Engineer: The target is YtxJ, a redox-active protein of the bacillithiol system. Our nanobody's site covers its C-terminal helix and the neighbouring strands and loops.

Target sequence: MAQYREIDSIEQWNEALKGSTERPLVVFKHSTTCPVSANAHREFQEYLDSNAREDADYVLVKVIESRPVSNQIAEDTAVTHASPQILLVQNKEKVWTTSHWAITKEHITAVLD

Starting nanobody, numbered sequentially: EVQLLESGGGEVQPGGSLRLSCAASGFTLSDYLMSWYRQAPGKQREWVSTIKDSGRTYYAESVKGRFTISRDNAKNTLYLQMSSLRAEDTAVYYCARNDSVRIRGLLRPAQDVWGQGTLVTVKP

Backbone model:
Amino acid sequence: MAQYREIDSIEQWNEALKGSTERPLVVFKHSTTCPVSANAHREFQEYLDSNAREDADYVLVKVIESRPVSNQIAEDTAVTHASPQILLVQNKEKVWTTSHWAITKEHITAVLD
Amino acid sequence: EVQLLESGGGEVQPGGSLRLSCAASGFTLSDYLMSWYRQAPGKQREWVSTIKDSGRTYYAESVKGRFTISRDNAKNTLYLQMSSLRAEDTAVYYCARNDSVRIRGLLRPAQDVWGQGTLVTVKP
Repeated sequence: MAQYREIDSIEQWNEALKGSTERPLVVFKHSTTCPVSANAHREFQEYLDSNAREDADYVLVKVIESRPVSNQIAEDTAVTHASPQILLVQNKEKVWTTSHWAITKEHITAVLD
Repeated sequence: EVQLLESGGGEVQPGGSLRLSCAASGFTLSDYLMSWYRQAPGKQREWVSTIKDSGRTYYAESVKGRFTISRDNAKNTLYLQMSSLRAEDTAVYYCARNDSVRIRGLLRPAQDVWGQGTLVTVKP
């Protein structure tokens, strides 16, 4: 069982990104007003509750409320923004990403397991 | 040149079966995480199934028990065996080479590689 940390500042993002040089970093971009994102968020939470790797770090960013952070993530990873979006970051580089209806507990499990 | 070429799509009655193939060239298929996706008309693409380099398989909830992903390493080909097909399975099916993360090993970042897709139509 693992938990995510919500980030809402550039400093928190910089710290998470730096940490990705030591531990895999999972970033979930969430839109609080979008039904597709609500579904993806539920799937992400189910992954954390049941199958989550405990040697990885998990963060969530609300893309509307924390737009500067969301934009910085897209720049730093060179991944075009999408919402919902999940990224796996290692050594400050994107290793995997998917979005929208492809974000499921089973898909996350397949990638991280 | 890395390429993926899907085949095996077509029209089928409800309850019927089809096997999709995805021929890989330019790389060894069994070294990568390989997946099937589908996109129905007017909808966004969704994930269907994955087979990892280890051979372990994973399925979307909507297809569990009806679809089977497999591969033939000698032919460098990925398969999706579909059975008990339903109208909602109508879609263009894509195979993809997705990066996988080996948390205890080094993996280099790579771009996903996609095929052009093969259409499956389940008639009403």

Analyst: The structures and outcomes here are a model's predictions, plausible but unconfirmed by measurement. At the start, the binder's Leu33, Tyr37, Trp47 and Thr50 lie along that helix, while Lys52, Arg56 and Tyr58 in CDR2 meet the target's terminal Asp113.

Engineer: What does I103Y do in CDR3?

Analyst: It is predicted to be tolerated, with no clear gain. Isoleucine only grazes target Arg53, whereas tyrosine rests against it and forms a hydrogen bond. The template, our best design so far, stays unchanged.

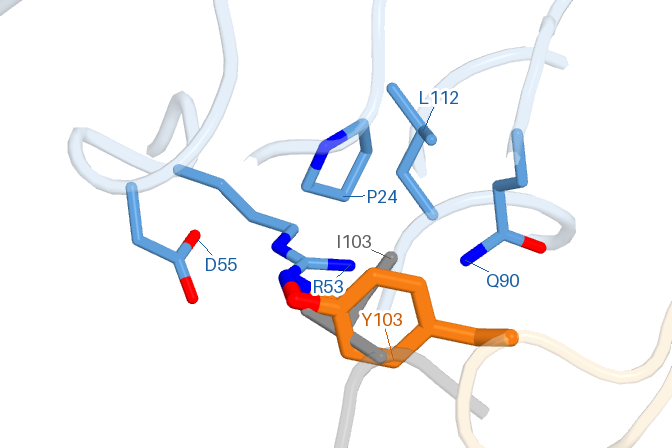
I103Y near target Arg53, with the old side chain gray, the new one orange and target residues blue. Only one of the repeated predictions is pictured each time, with dashes for its possible hydrogen bonds; the text follows the consensus of the predictions, so the two can differ.

Engineer: And R56G+Y59F+G105L?

Analyst: Predicted affinity falls sharply, so the template stays. Glycine removes the salt bridge to target Asp113. Position 59 still only brushes target Glu106, and 105 has no stable contact either way. The lost bridge is the likeliest cause, though it isn't isolated.

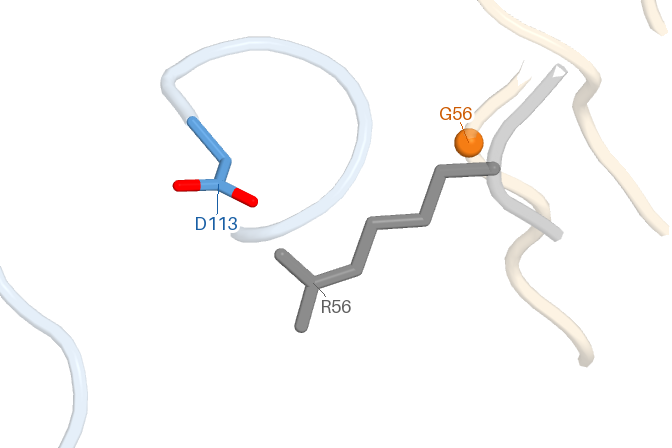
R56G beside target Asp113.

Engineer: What about N98E+R104T+D112E in CDR3?

Analyst: Predicted affinity rises, and this mutant becomes the template. None of the old residues contacts the target steadily, and of the new ones only Glu98 does, hydrogen-bonding to target His107. The binder's Asp99 also gains a salt bridge to target Lys94, packing against target Trp96 and a hydrogen bond to the target's Thr97 backbone. The loop may sit better, but no single mutation can take the credit.

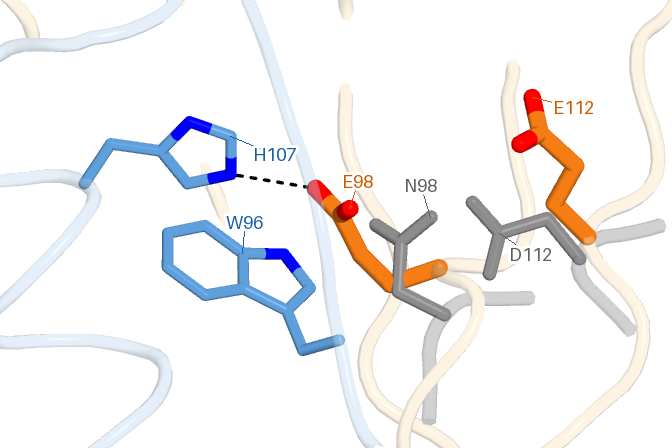
N98E+D112E with target Trp96 and His107.

Engineer: How does R102N fare?

Analyst: It is predicted to be damaging and isn't kept. Arg102 in CDR3 hydrogen-bonds to the backbone of target Leu112 and Asp113, while asparagine makes no lasting contact. The binder's Asp99, Leu107 and Pro109 lose contacts too. These losses apparently outweigh removing a positive charge near target Arg53.

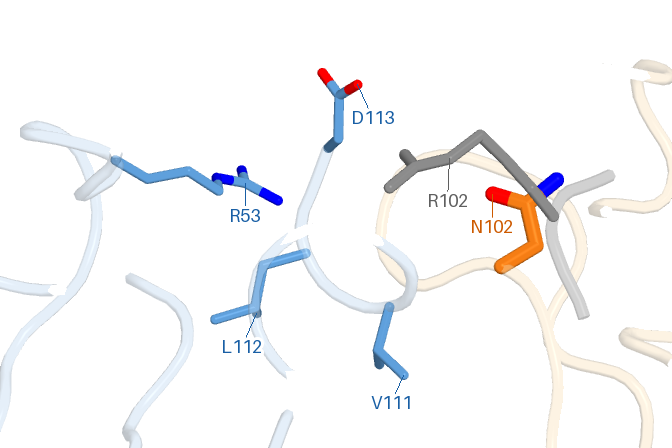
R102N with target Arg53, Leu112 and Asp113.

Engineer: What happens with Y58F?

Analyst: This mutation is predicted to be advantageous and joins the template. The ring still lies against target Thr109 and Ala110, but the hydrogen bond to target Asp113 goes. Elsewhere, the binder's Leu107 gains contact with target Val111. Perhaps the hydroxyl's bond did not repay the cost of shedding water.

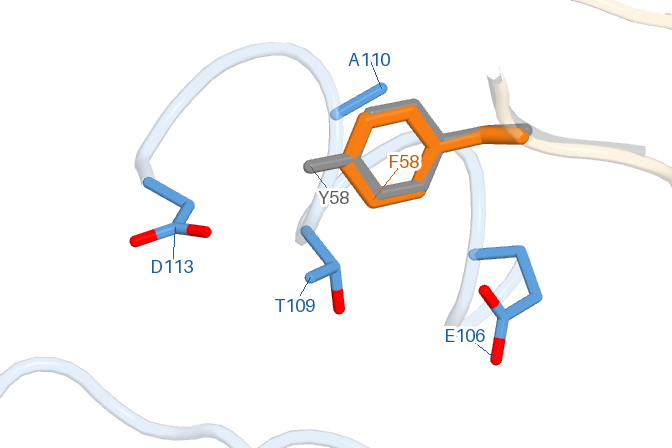
Y58F with target Thr109, Ala110 and Asp113.

Engineer: And L33R+E98D+P109L?

Analyst: Predicted affinity falls steeply, and the mutant is set aside. The original residues touch target Val111, His107 and Val95, respectively. The mutant cannot be placed reliably, so its contacts are unknown. Putting a charge in CDR1 beside a nonpolar valine is one possible problem.

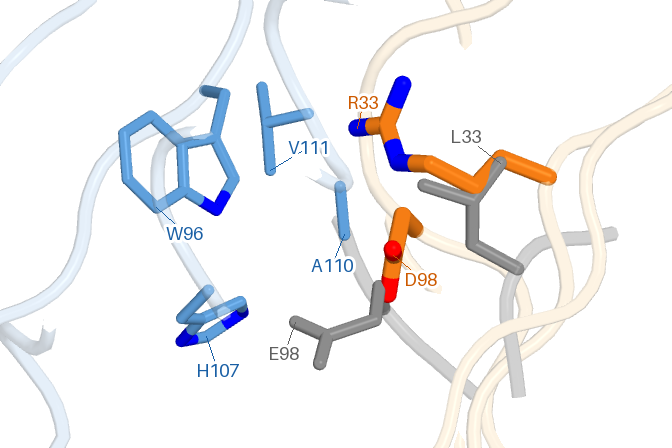
L33R+E98D near target His107 and Val111.

Engineer: What does S100V do?

Analyst: Predicted affinity rises, and the template takes it on. Serine at this CDR3 position touches target Trp96. Valine also reaches target Val111, although the binder's Leu107 gives up that contact. A small hydrophobic branch seems to suit the space between strand and helix.

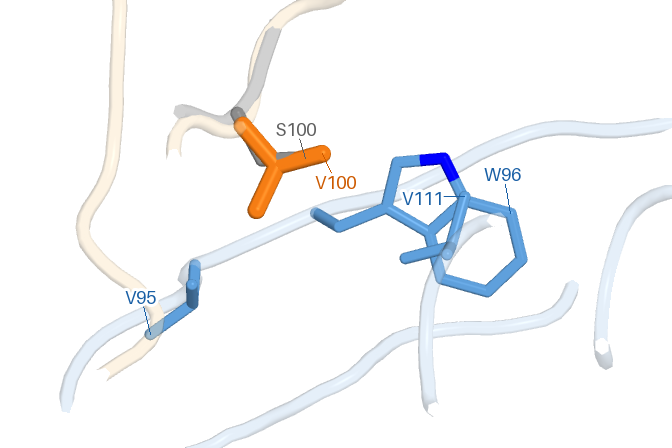
S100V with target Trp96 and Val111.

Engineer: What about K52V in CDR2?

Analyst: Predicted affinity holds level, and the template keeps lysine. Valine loses the hydrogen bonds to the backbone of target Ala110 and Asp113 but still sits against the alanine, suggesting those bonds add little overall.

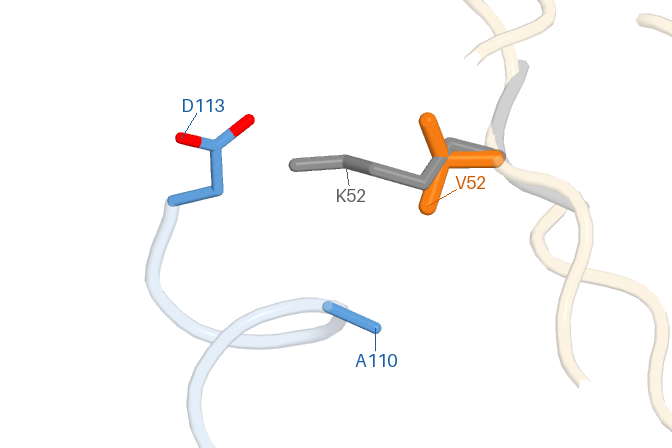
K52V beside target Ala110 and Asp113.

Engineer: And nearby, T50Q?

Analyst: Predicted affinity falls, so threonine stays. Both residues touch target Ala110, but the binder's Leu33 loses target Val111, its Trp47 loses target Thr104, and its Glu61 approaches the like-charged target Glu106. The longer polar side chain may shift the binder along the helix.

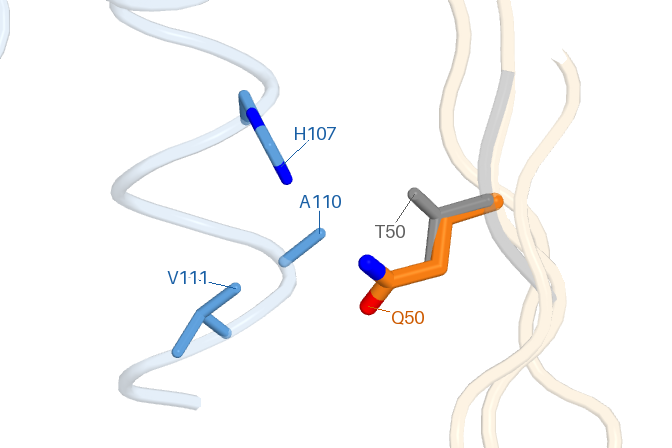
T50Q with target His107, Ala110 and Val111.

Engineer: How does P109I fare in CDR3?

Analyst: It is predicted to be severely damaging and is dropped. Proline rests on target Val95, whereas isoleucine finds no stable partner. The binder's Val100 and Leu107 also lose hydrophobic contacts. Proline's ring restricts the backbone and may hold the loop in shape.

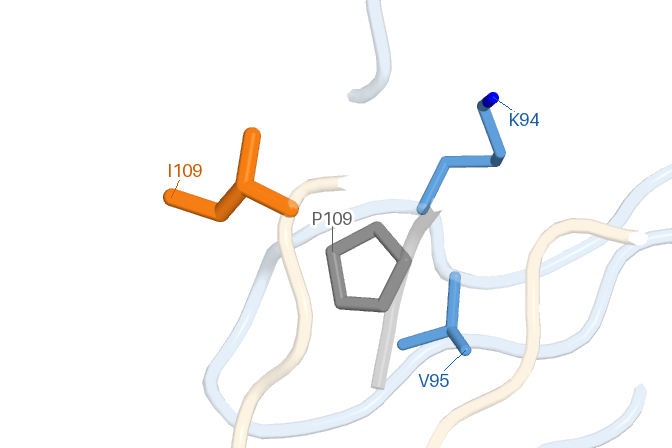
P109I near target Lys94 and Val95.

Engineer: What happens with V100Y?

Analyst: There is a large fall in predicted affinity, so valine remains. Tyrosine touches the same target residues, Trp96 and Val111, but the binder's Glu98 loses its hydrogen bond and Leu33 its packing. The bulky ring probably pushes its neighbours out of place.

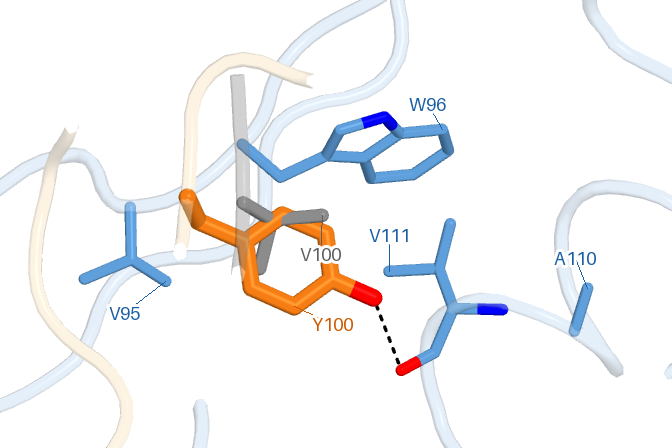
V100Y with target Trp96 and Val111.

Engineer: And R102H?

Analyst: This is predicted to be very damaging, leaving the template as it is. Arginine hydrogen-bonds to the target backbone at Asp113, while histidine bonds at target Val111. Shorter and mostly neutral, it may be a poor match for the acidic chain end.

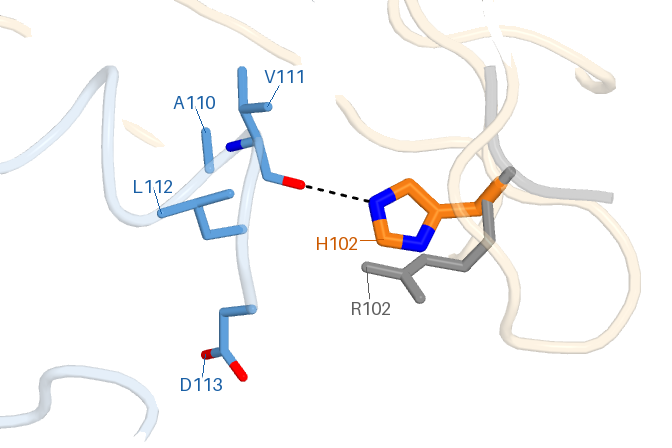
R102H with target Val111 and Asp113.

Engineer: What about K52L+L107P+R108V?

Analyst: Predicted affinity falls far below the template's, and none is kept. Leu52 loses lysine's hydrogen bonds, while position 108 still only skims target Val95. Pro107 retains contact with target Leu88 and the backbone hydrogen bond to target Gln90, but loses target Leu112. Since K52V is tolerated, suspicion leans toward L107P, though the effects can't be separated.

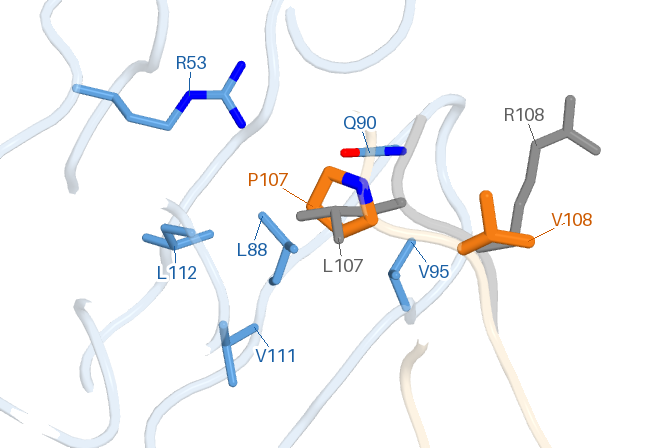
L107P+R108V with target Leu88, Gln90, Val95 and Leu112.

Engineer: What does R108K do alone?

Analyst: It is predicted to be tolerated, without displacing the template. Both positively charged side chains scarcely reach target Val95, so little changes at the interface.

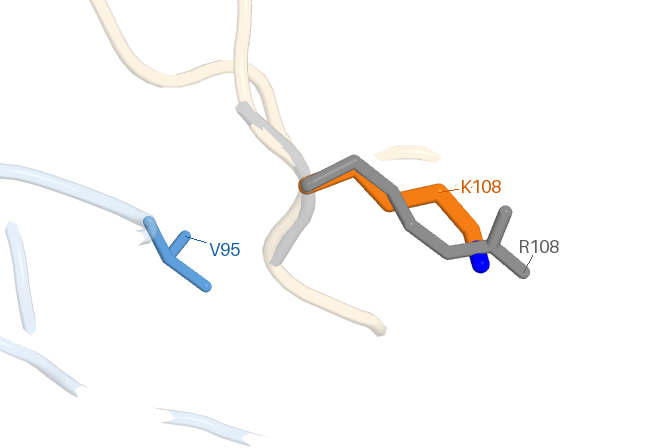
R108K near target Val95.

Engineer: How does R102S fare?

Analyst: Predicted affinity falls sharply, and arginine stays. Serine retains a hydrogen bond to the backbone of target Asp113, but the binder's Asp99 loses its bond to target Thr97. Together with asparagine and histidine, this suggests that arginine's length or charge matters beyond the bond itself.

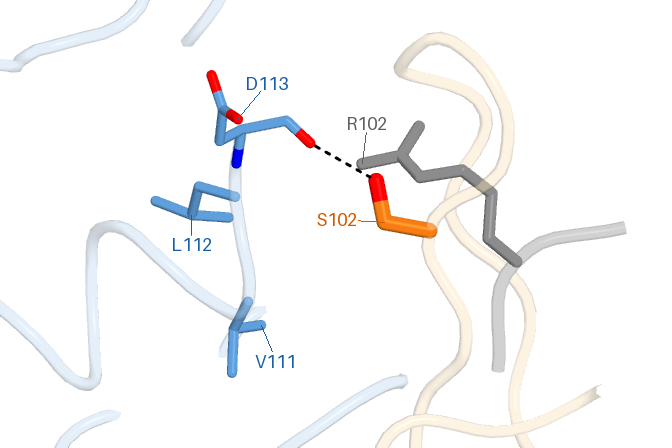
R102S with target Leu112 and Asp113.

Engineer: And P109L by itself?

Analyst: It is predicted to be highly damaging and isn't adopted. Leucine preserves the contact with target Val95, yet the binder's Trp47 and Lys52 lose some packing. As with isoleucine, the missing backbone constraint is a plausible cause. This mutation could also account for much of the predicted loss in L33R+E98D+P109L.

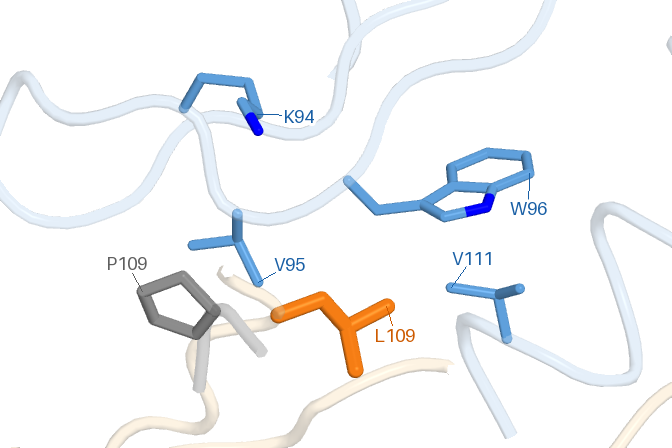
P109L with target Val95 and Trp96.

Engineer: What about T50I?

Analyst: Predicted affinity is about the same, so the template stands. Isoleucine keeps the contact with target Ala110, though the binder's Tyr37 loses target His107. Unlike glutamine, it branches near the backbone as threonine does, so shape may matter more than the hydroxyl.

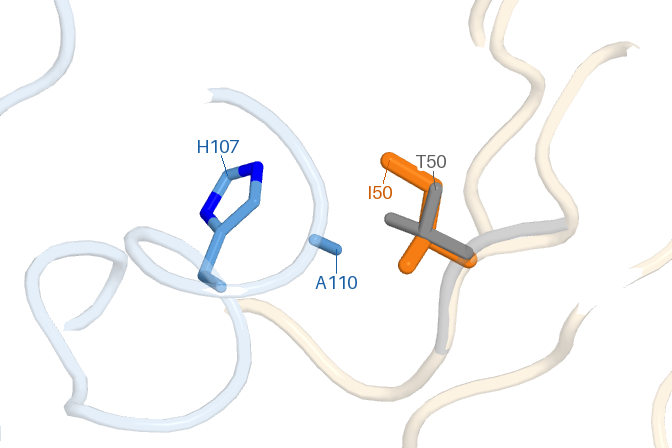
T50I beside target His107 and Ala110.

Engineer: And E98Y?

Analyst: It is predicted to be damaging, and glutamate stays. Tyrosine keeps the hydrogen bond to target His107 and adds packing there and on target Val111, but the binder's Val100 loses its own contact with that valine. The ring may compete for space, and losing the negative charge may also matter.

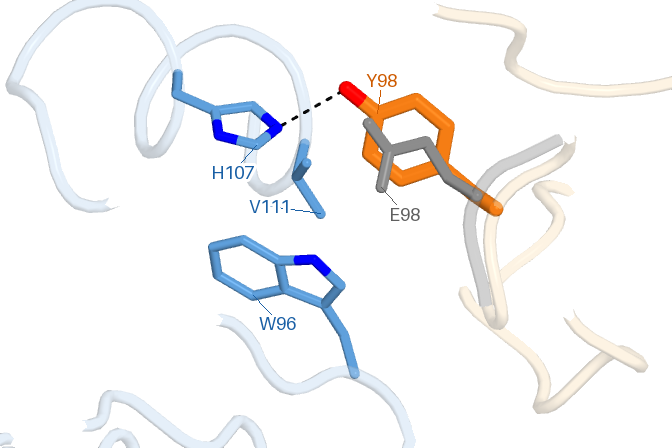
E98Y with target His107 and Val111.

Engineer: Which design is best overall?

Analyst: The template carrying Y58F+N98E+S100V+R104T+D112E. Its predicted affinity is far above the start's, and its interface is modelled with confidence.

Final sequence: EVQLLESGGGEVQPGGSLRLSCAASGFTLSDYLMSWYRQAPGKQREWVSTIKDSGRTFYAESVKGRFTISRDNAKNTLYLQMSSLRAEDTAVYYCAREDVVRITGLLRPAQEVWGQGTLVTVKP

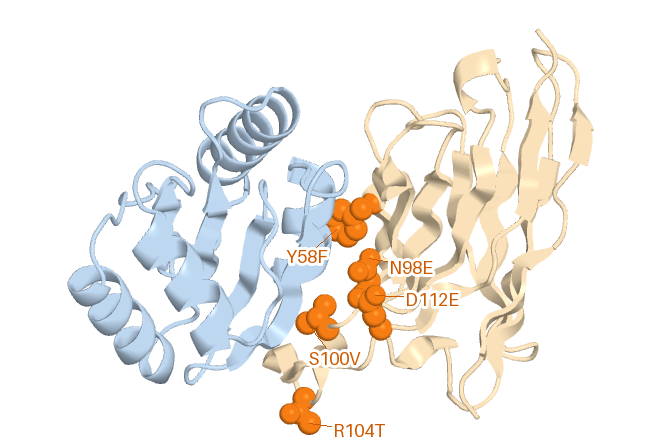
The final complex, with the target pale blue, the binder pale orange and side chains that differ from the start as orange spheres.

Engineer: So what does this target want from a binder?

Analyst: The predictions favor close, largely nonpolar packing on the target helix from the binder's Leu33, Tyr37, Trp47 and Phe58, with threonine or isoleucine at 50. In CDR3, they favor a compact Val100 between target Trp96 and Val111, proline at 109 against target Val95, and probably leucine at 107.

Around that core, they favor the binder's Arg102, and probably Arg56, at the target's acidic end. The binder's Glu98 and Asp99 supply acidic partners for target His107 and Lys94, though their separate contributions are uncertain. Binder positions 52, 103 and 108 allow some variation.

They argue against tyrosine at binder positions 98 or 100, glutamine at 50, and replacing Arg102 or Pro109. A larger side chain is not expected to help if it dislodges its neighbours.